The target is a cyclase family protein from Eubacteriales. The site is a largely helical surface bordered by loops, mixing nonpolar side chains, charged groups and exposed backbone.

Target sequence: MRYIDLTLQVKKSNRVYKQAEVQLKKHIVMGHVGTHFDIYGEVQLPLEYMQTRGVLFDVSHIKDREITIDDVDLDYVKPGDFVMFRTGSIERHPYGSGLYFSSSTQFSWELIQELAMERVKFVGIDAPDLRKGKDHVEADKLFLKYGTFVIENLTNLSAIEPQSVCKMLTMWHEDTEATGIKCRVVAVQAE

Starting design, a 64-residue minibinder: MSIADLLIAFYLLFKITGDKEEALKKFGELYKDEIDALKEVLKDVETDEEVAEKIAEAQKEEEQ

Backbone model:
Amino acid sequence: MRYIDLTLQVKKSNRVYKQAEVQLKKHIVMGHVGTHFDIYGEVQLPLEYMQTRGVLFDVSHIKDREITIDDVDLDYVKPGDFVMFRTGSIERHPYGSGLYFSSSTQFSWELIQELAMERVKFVGIDAPDLRKGKDHVEADKLFLKYGTFVIENLTNLSAIEPQSVCKMLTMWHEDTEATGIKCRVVAVQAE
Amino acid sequence: MSIADLLIAFYLLFKITGDKEEALKKFGELYKDEIDALKEVLKDVETDEEVAEKIAEAQKEEEQ
């Protein structure tokens, strides 16, 4: 068994970490630092989400426009999947830089709706968000309505073969006050 | 505390709240002496992407 760690480790020296740890409600703010999933309201992730099938789409060639349903073959996706999108954002800009936060490619509402309606368990990206601004919260809420959680700030997605099936392990620690939950994300490959 | 650091702090609060005015309120609870300067920097900024662009600008100035 080979384990591929997709979790972004954020060191204490990182400026995002430094600013998060001094906040009045730091445990809430720290939940959004590095690899995490967003939640709103009183929602808990079911424990069966900790093991899933995984499928990756490489969309790193798409810049200057939205990623749409025409850019991916959703026939590879099944209910309960962890669907990953390699955007390349973390490969181009270090986590915590303004360029990392500002240059991510947005996903079309149509693609978001189709993924949610498929009842995937996770959508994972190597970027800070699927949509920006108020659309970010709206996209997360749409997914939560269908039981889908968005995992942001993944790394090392280039190590996963696109449009092939892997096993995913996702582990988290509960925090009922938080709107972002830090998680460990690992892909498993047979050797 | 540099302007880049203040903008990163605000960015985190903006991402969490999803609302510029709520983020400014929370920022001001901790950064009372800095809130007016930050408001001026952000007066024409409406989105978290625009805040991120301000972070990038400030970081570029630090490199010079």

The binder's first helix lies against target Arg15, Val16, Gln19, Val29 and Phe101, while its fourth helix runs along target Gly98 to Ser102 and reaches Lys132 and Gly133. All structures and binding outcomes here are computed, and none is measured. Each candidate makes one or more swaps in the current lead, initially the starting design.

## Candidate 1: positions 15, 49 and 55

With p.Lys15Tyr/p.Glu49Gln/p.Ile55Gln, the binder is predicted to underperform the current lead by a wide margin. In the lead, Lys15 hydrogen-bonds to target His136, Glu49 rests against target Lys132, and Ile55 covers target Gly98. The swaps remove two charges and make a nonpolar contact polar, but no reliable bound arrangement emerges to show which matters.

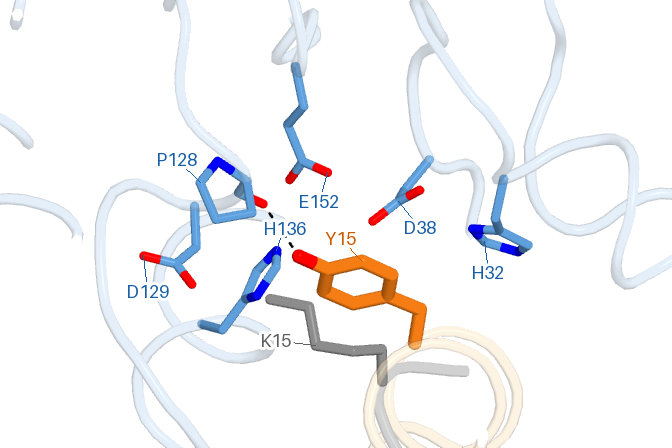
The p.Lys15Tyr swap near target Asp129, His136 and Glu152, with the old side chain gray, the new one orange and target residues blue. The close-ups each come from a single predicted structure, whose polar contacts are dashed; the text counts only contacts that most of the models share.

## Candidate 2: positions 15, 26 and 59

Adding p.Lys15Arg/p.Lys26Leu/p.Gln59Glu should make binding much weaker. Binder Arg15 trades target His136 for salt bridges to Asp129 and Glu152 and a hydrogen bond to the Pro128 backbone. Binder Glu59 keeps the bond to the target's Gly98 backbone and touches Ser97, while position 26 still has no lasting contact. Binder Tyr31 shifts from target Gln23 to Gln19. These seemingly favorable contacts do not explain the decline.

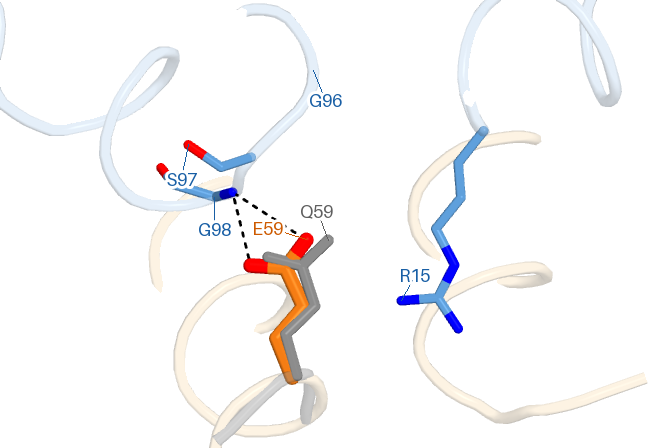
The p.Gln59Glu swap with target Arg15, Gly96, Ser97 and Gly98.

## Candidate 3: position 18

The p.Gly18His variant's predicted affinity rises above that of the current lead. Gly18, in the loop after the binder's first helix, makes no lasting contact, whereas histidine lays its ring against target Val137. Covering this nonpolar side chain plausibly extends the interface. This candidate becomes the current lead.

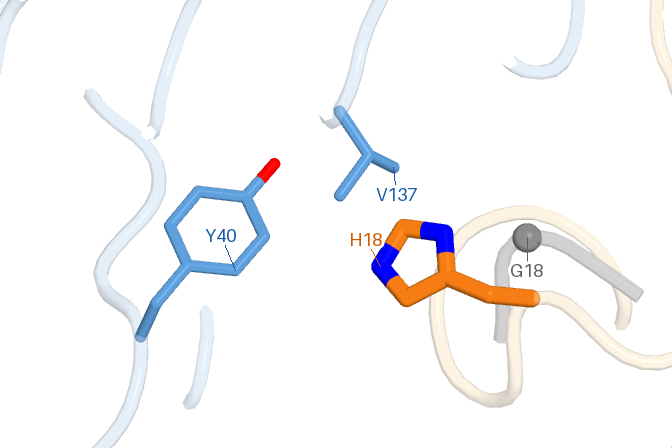
The p.Gly18His swap with target Tyr40 and Val137.

## Candidate 4: position 12

In the prediction, p.Leu12Tyr greatly weakens binding to the target. Binder Leu12 nestles among target Val16, Gln19, Ala20 and Val29, and with tyrosine the complex cannot be placed with confidence. A longer, rigid side chain tipped with a hydroxyl probably fits poorly in this mostly nonpolar space.

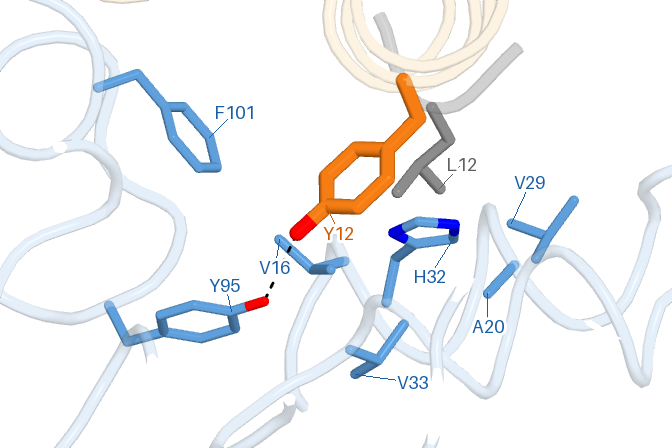
The p.Leu12Tyr swap among target Val16, Ala20, Val29 and Phe101.

## Candidate 5: positions 18, 30 and 49

Carrying p.His18Ile/p.Leu30Met/p.Glu49Phe, the binder is expected to fall far short of the current lead. The original residues touch target Val137, Gln23 and Lys132, respectively, and the variant has no dependable binding geometry. Phenylalanine cannot complement a lysine's charge as glutamate can, although either other swap could be responsible.

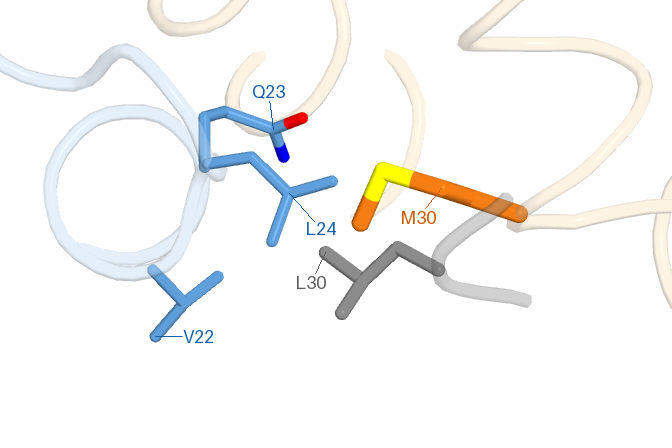
The p.Leu30Met swap, overlaid on the earlier design's pose, with target Val22, Gln23 and Leu24.

## Candidate 6: positions 8, 18 and 29

Introducing p.Ile8Met/p.His18Phe/p.Glu29Asp should make binding weaker. Binder Met8 retains the isoleucine's partners and adds target Phe101, and binder Phe18 reaches target Tyr40 as well as Val137. The shorter Asp29 loses a glancing contact with target Leu24. Hydrogen bonds from binder Ser2 to target Arg15 and binder Tyr31 to target Gln23 disappear, which may outweigh the extra packing.

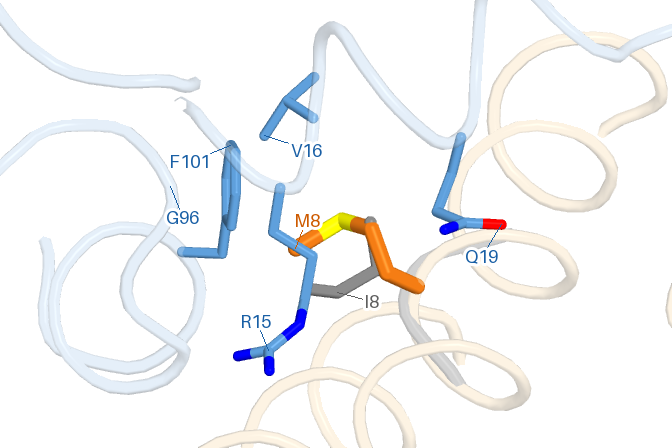
The p.Ile8Met swap with target Arg15, Val16, Gln19 and Phe101.

## Candidate 7: positions 8, 52 and 62

Predicted affinity for p.Ile8Val/p.Ala52Phe/p.Glu62Lys sinks far below that of the current lead, and the bound orientation is uncertain. Valine offers less surface to target Arg15, Val16 and Gln19. Phenylalanine adds bulk where alanine meets target Phe101 and Ser102, and lysine reverses a charge that pairs with target Arg15. Each is a plausible liability.

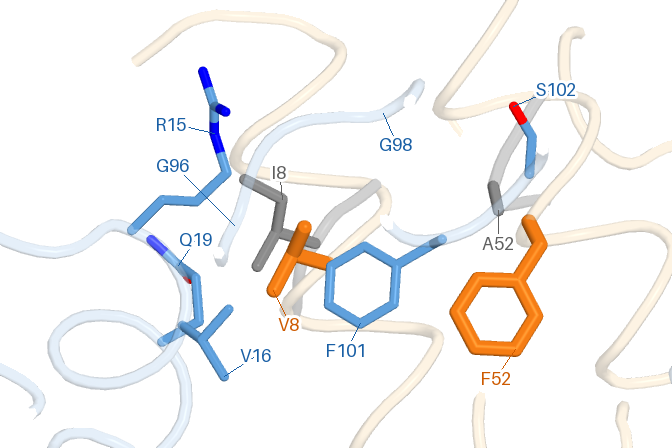
The p.Ile8Val/p.Ala52Phe swaps with target Arg15, Val16, Gln19, Phe101 and Ser102.

## Candidate 8: position 18

The p.His18Tyr swap leaves computed binding essentially unchanged. Tyrosine keeps the contact with target Val137, extends to Gly133 and hydrogen-bonds to His136. However, binder Asp48 now sits near target Asp129, and repulsion between these acids may offset the gain. Either ring appears acceptable, and the lead keeps histidine.

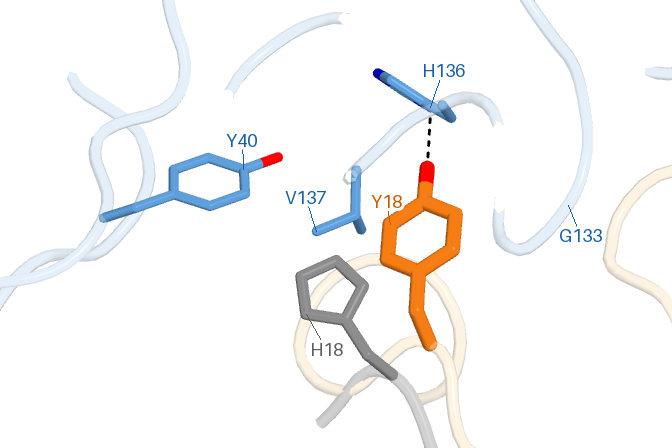
The p.His18Tyr swap with target Tyr40, Gly133, His136 and Val137.

## Candidate 9: positions 5, 9 and 49

With p.Asp5Gly/p.Ala9Gly/p.Glu49Lys, the modelled binder underperforms the current lead. Position 5 exchanges its salt bridge to target Arg15 for a backbone hydrogen bond to Gln19, which binder Gly9 now only grazes. Binder Lys49 still touches target Lys132, but with the same charge, and binder Tyr31 again moves from target Gln23 to Gln19. Poorer charge pairing may contribute, as may glycine's tendency to destabilize helices.

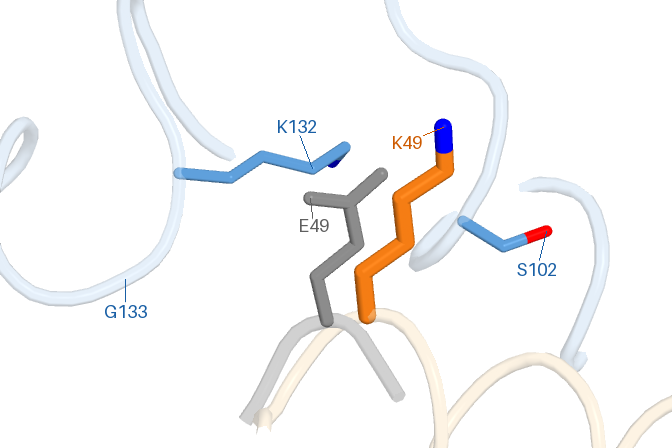
The p.Glu49Lys swap with target Ser102, Lys132 and Gly133.

## Candidate 10: position 56

Adding p.Ala56Thr should make no real difference to binding. Threonine preserves the packing against target Gly98 and Leu99 and adds a hydrogen bond to the Leu99 backbone. Elsewhere, target Asp129 gains a salt bridge with binder Lys15 but also lies near the like-charged binder Asp48. There seems to be room for a small polar side chain, without net benefit, and alanine stays.

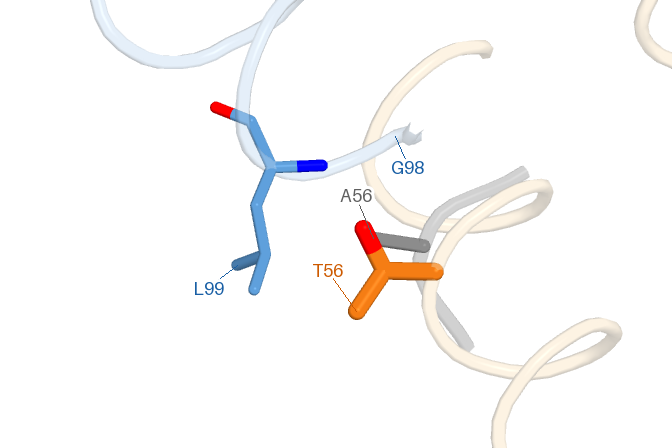
The p.Ala56Thr swap with target Gly98 and Leu99.

## Candidate 11: position 59

The p.Gln59Ser variant's affinity is predicted to drop well below that of the current lead. Glutamine, on the binder's fourth helix, hydrogen-bonds to the target's Gly98 backbone, whereas serine merely brushes target Arg15. Binder Ala56 also loses target Leu99, and binder Tyr31 loses target Gln23. Glutamine's reach probably helps seat the helix, although the glutamate in candidate 2 shows that keeping this bond is no guarantee.

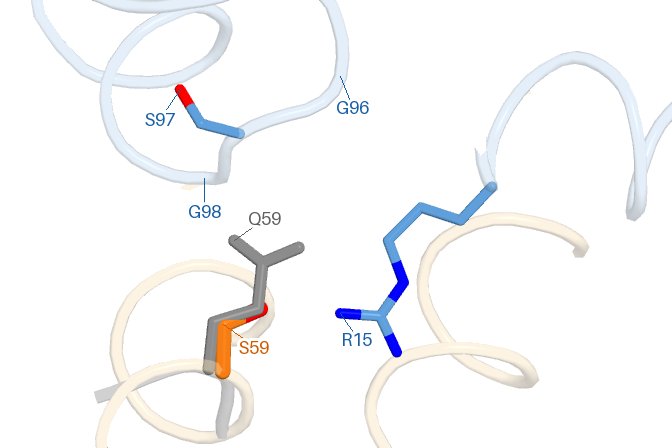
The p.Gln59Ser swap with target Arg15, Gly96, Ser97 and Gly98.

## Candidate 12: position 11

As modelled, p.Tyr11Thr sharply weakens binding to the target. Binder Tyr11 lies against target Phe101, and without it no convincing complex forms. Threonine is probably too short to replace this meeting of aromatic rings, and it is also less suited to a helix.

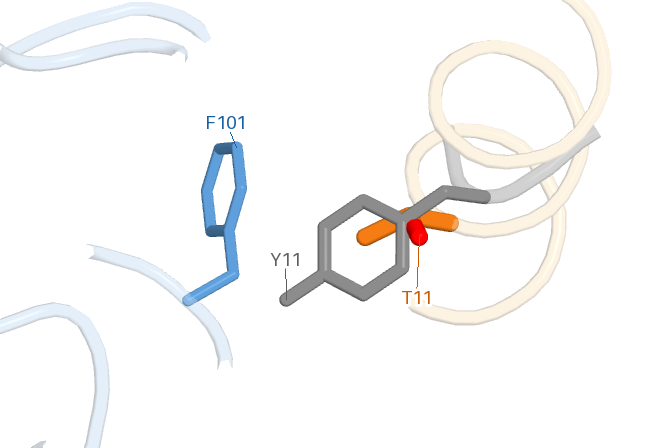
The p.Tyr11Thr swap with target Phe101.

## Candidate 13: positions 5, 11 and 56

Bearing p.Asp5His/p.Tyr11Leu/p.Ala56Ser, the binder is predicted to trail the current lead substantially, with no trustworthy placement on the target. The swaps remove the acid paired with target Arg15 and the ring against target Phe101, and put a hydroxyl beside target Gly98 and Leu99. Since position 56 tolerates threonine and position 11 does not, the lost ring is a likelier cause than the serine, though the histidine may contribute.

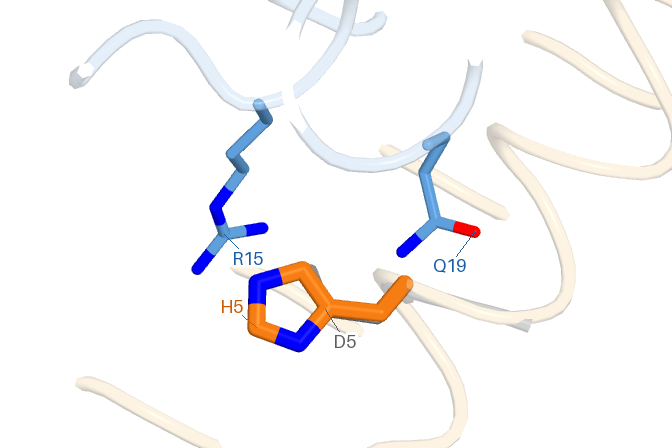
The p.Asp5His swap with target Arg15 and Gln19.

## Candidate 14: positions 1, 9 and 62

Introducing p.Met1Leu/p.Ala9Glu/p.Glu62Arg should make binding far weaker, and no well-defined complex results. In the lead, Met1 only skims target Gln19, while Ala9 sits directly against it, where a larger, charged residue may not fit. As in candidate 7, position 62 turns positive beside target Arg15, suggesting repulsion, although that reversal is never tested alone.

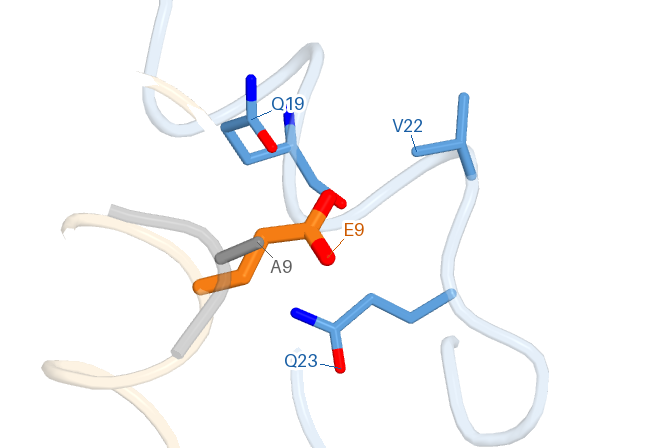
The p.Ala9Glu swap with target Gln19, Val22 and Gln23.

## Candidate 15: position 13

Computed affinity for p.Leu13Arg falls below that of the current lead. Leucine, on the binder's first helix, hardly reaches target Gln23, whereas arginine hydrogen-bonds to it and to the target's Leu24 backbone. The new contacts do not account for the decline. Leucine may support the binder's own fold, or the bonds may not repay the cost of drawing arginine out of water.

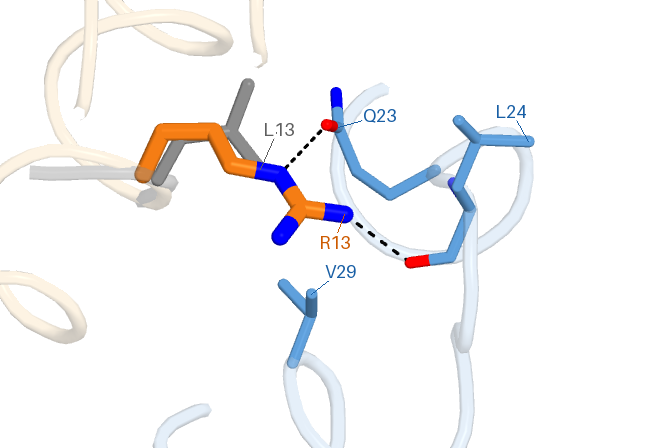
The p.Leu13Arg swap with target Gln23, Leu24 and Val29.

## Candidate 16: positions 48, 49 and 52

The combination p.Asp48Glu/p.Glu49Asp/p.Ala52Ile is expected to weaken binding severely. Binder residue 48 moves its faint contact from target Gly133 to His136, while binder Asp49 stays against target Lys132 and bonds to the Gly133 backbone. Binder Ile52 still meets target Phe101 and Ser102, but binder Ala56 loses target Leu99. Extra bulk at position 52 may lift the helix, which would also fit candidate 7, though neither candidate isolates it.

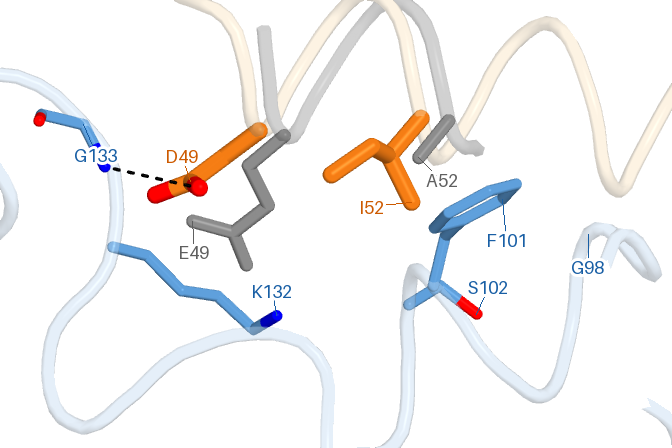
The p.Ala52Ile/p.Glu49Asp swaps with target Phe101, Ser102, Lys132 and Gly133.

## Candidate 17: positions 15, 16 and 60

With p.Lys15Arg/p.Ile16Val/p.Lys60Ala, the binder is predicted to outperform the current lead, and it takes over that role. The lead's Lys15 only grazes target Pro128, whereas arginine bonds to that residue's backbone and forms salt bridges with target Asp129 and Glu152. Binder Val16 keeps the packing on target Val29 and His32 and gains a backbone hydrogen bond to target Thr179. Position 60 remains off the interface. Binder Thr47 now meets target Gly133 and Lys134, and binder Asp48 bonds to target His136.

Arginine's broad, positive tip suits the paired acids, but it makes the same contacts in candidate 2, so the gain can be credited only to the combination.

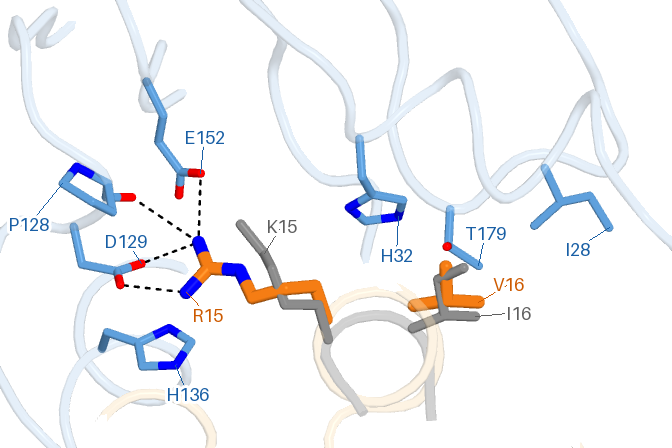
The p.Ile16Val/p.Lys15Arg swaps with target His32, Pro128, Asp129, Glu152 and Thr179.

## The resulting design and the target's preferences

The best design overall is candidate 17, which carries p.Lys15Arg/p.Ile16Val/p.Gly18His/p.Lys60Ala. Its interface is confidently modelled, and its predicted binding is far better than that of the starting design.

Final sequence: MSIADLLIAFYLLFRVTHDKEEALKKFGELYKDEIDALKEVLKDVETDEEVAEKIAEAQAEEEQ

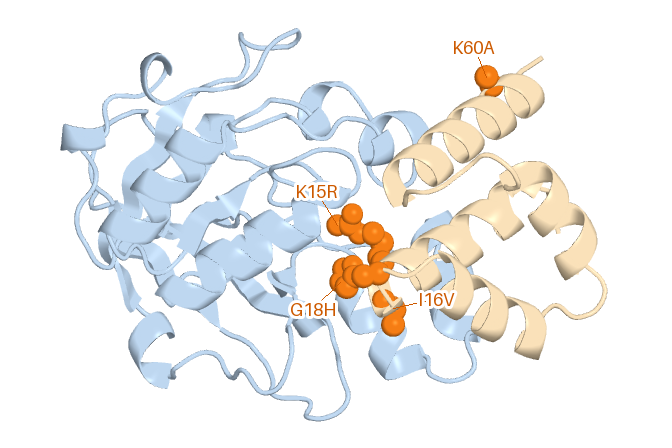
The final complex, with the target pale blue, the binder pale orange and side chains that differ from the start shown as orange spheres.

Single swaps give the clearest guidance. The predictions favor a binder with leucine at position 12 among target Val16, Ala20 and Val29, tyrosine at 11 against target Phe101, and glutamine at 59 reaching the target's Gly98 backbone. They also favor histidine or tyrosine at 18 over target Val137, and accept alanine or threonine at 56.

Combined swaps suggest, less firmly, arginine at binder position 15 facing target Asp129 and Glu152, accompanied by valine at 16 and alanine at 60. They also point to keeping acids at 5 and 62 beside target Arg15, glutamate at 49 beside target Lys132, and alanines at 9 and 52, where the surfaces approach closely.

The predictions discourage tyrosine at binder position 12, arginine at 13, shortened side chains at 11 or 59 and, tentatively, positive charges facing target Arg15 or Lys132. Added contacts often bring no predicted gain, particularly when existing ones, such as the hydrogen bond from binder Tyr31 to target Gln23, are lost along the way.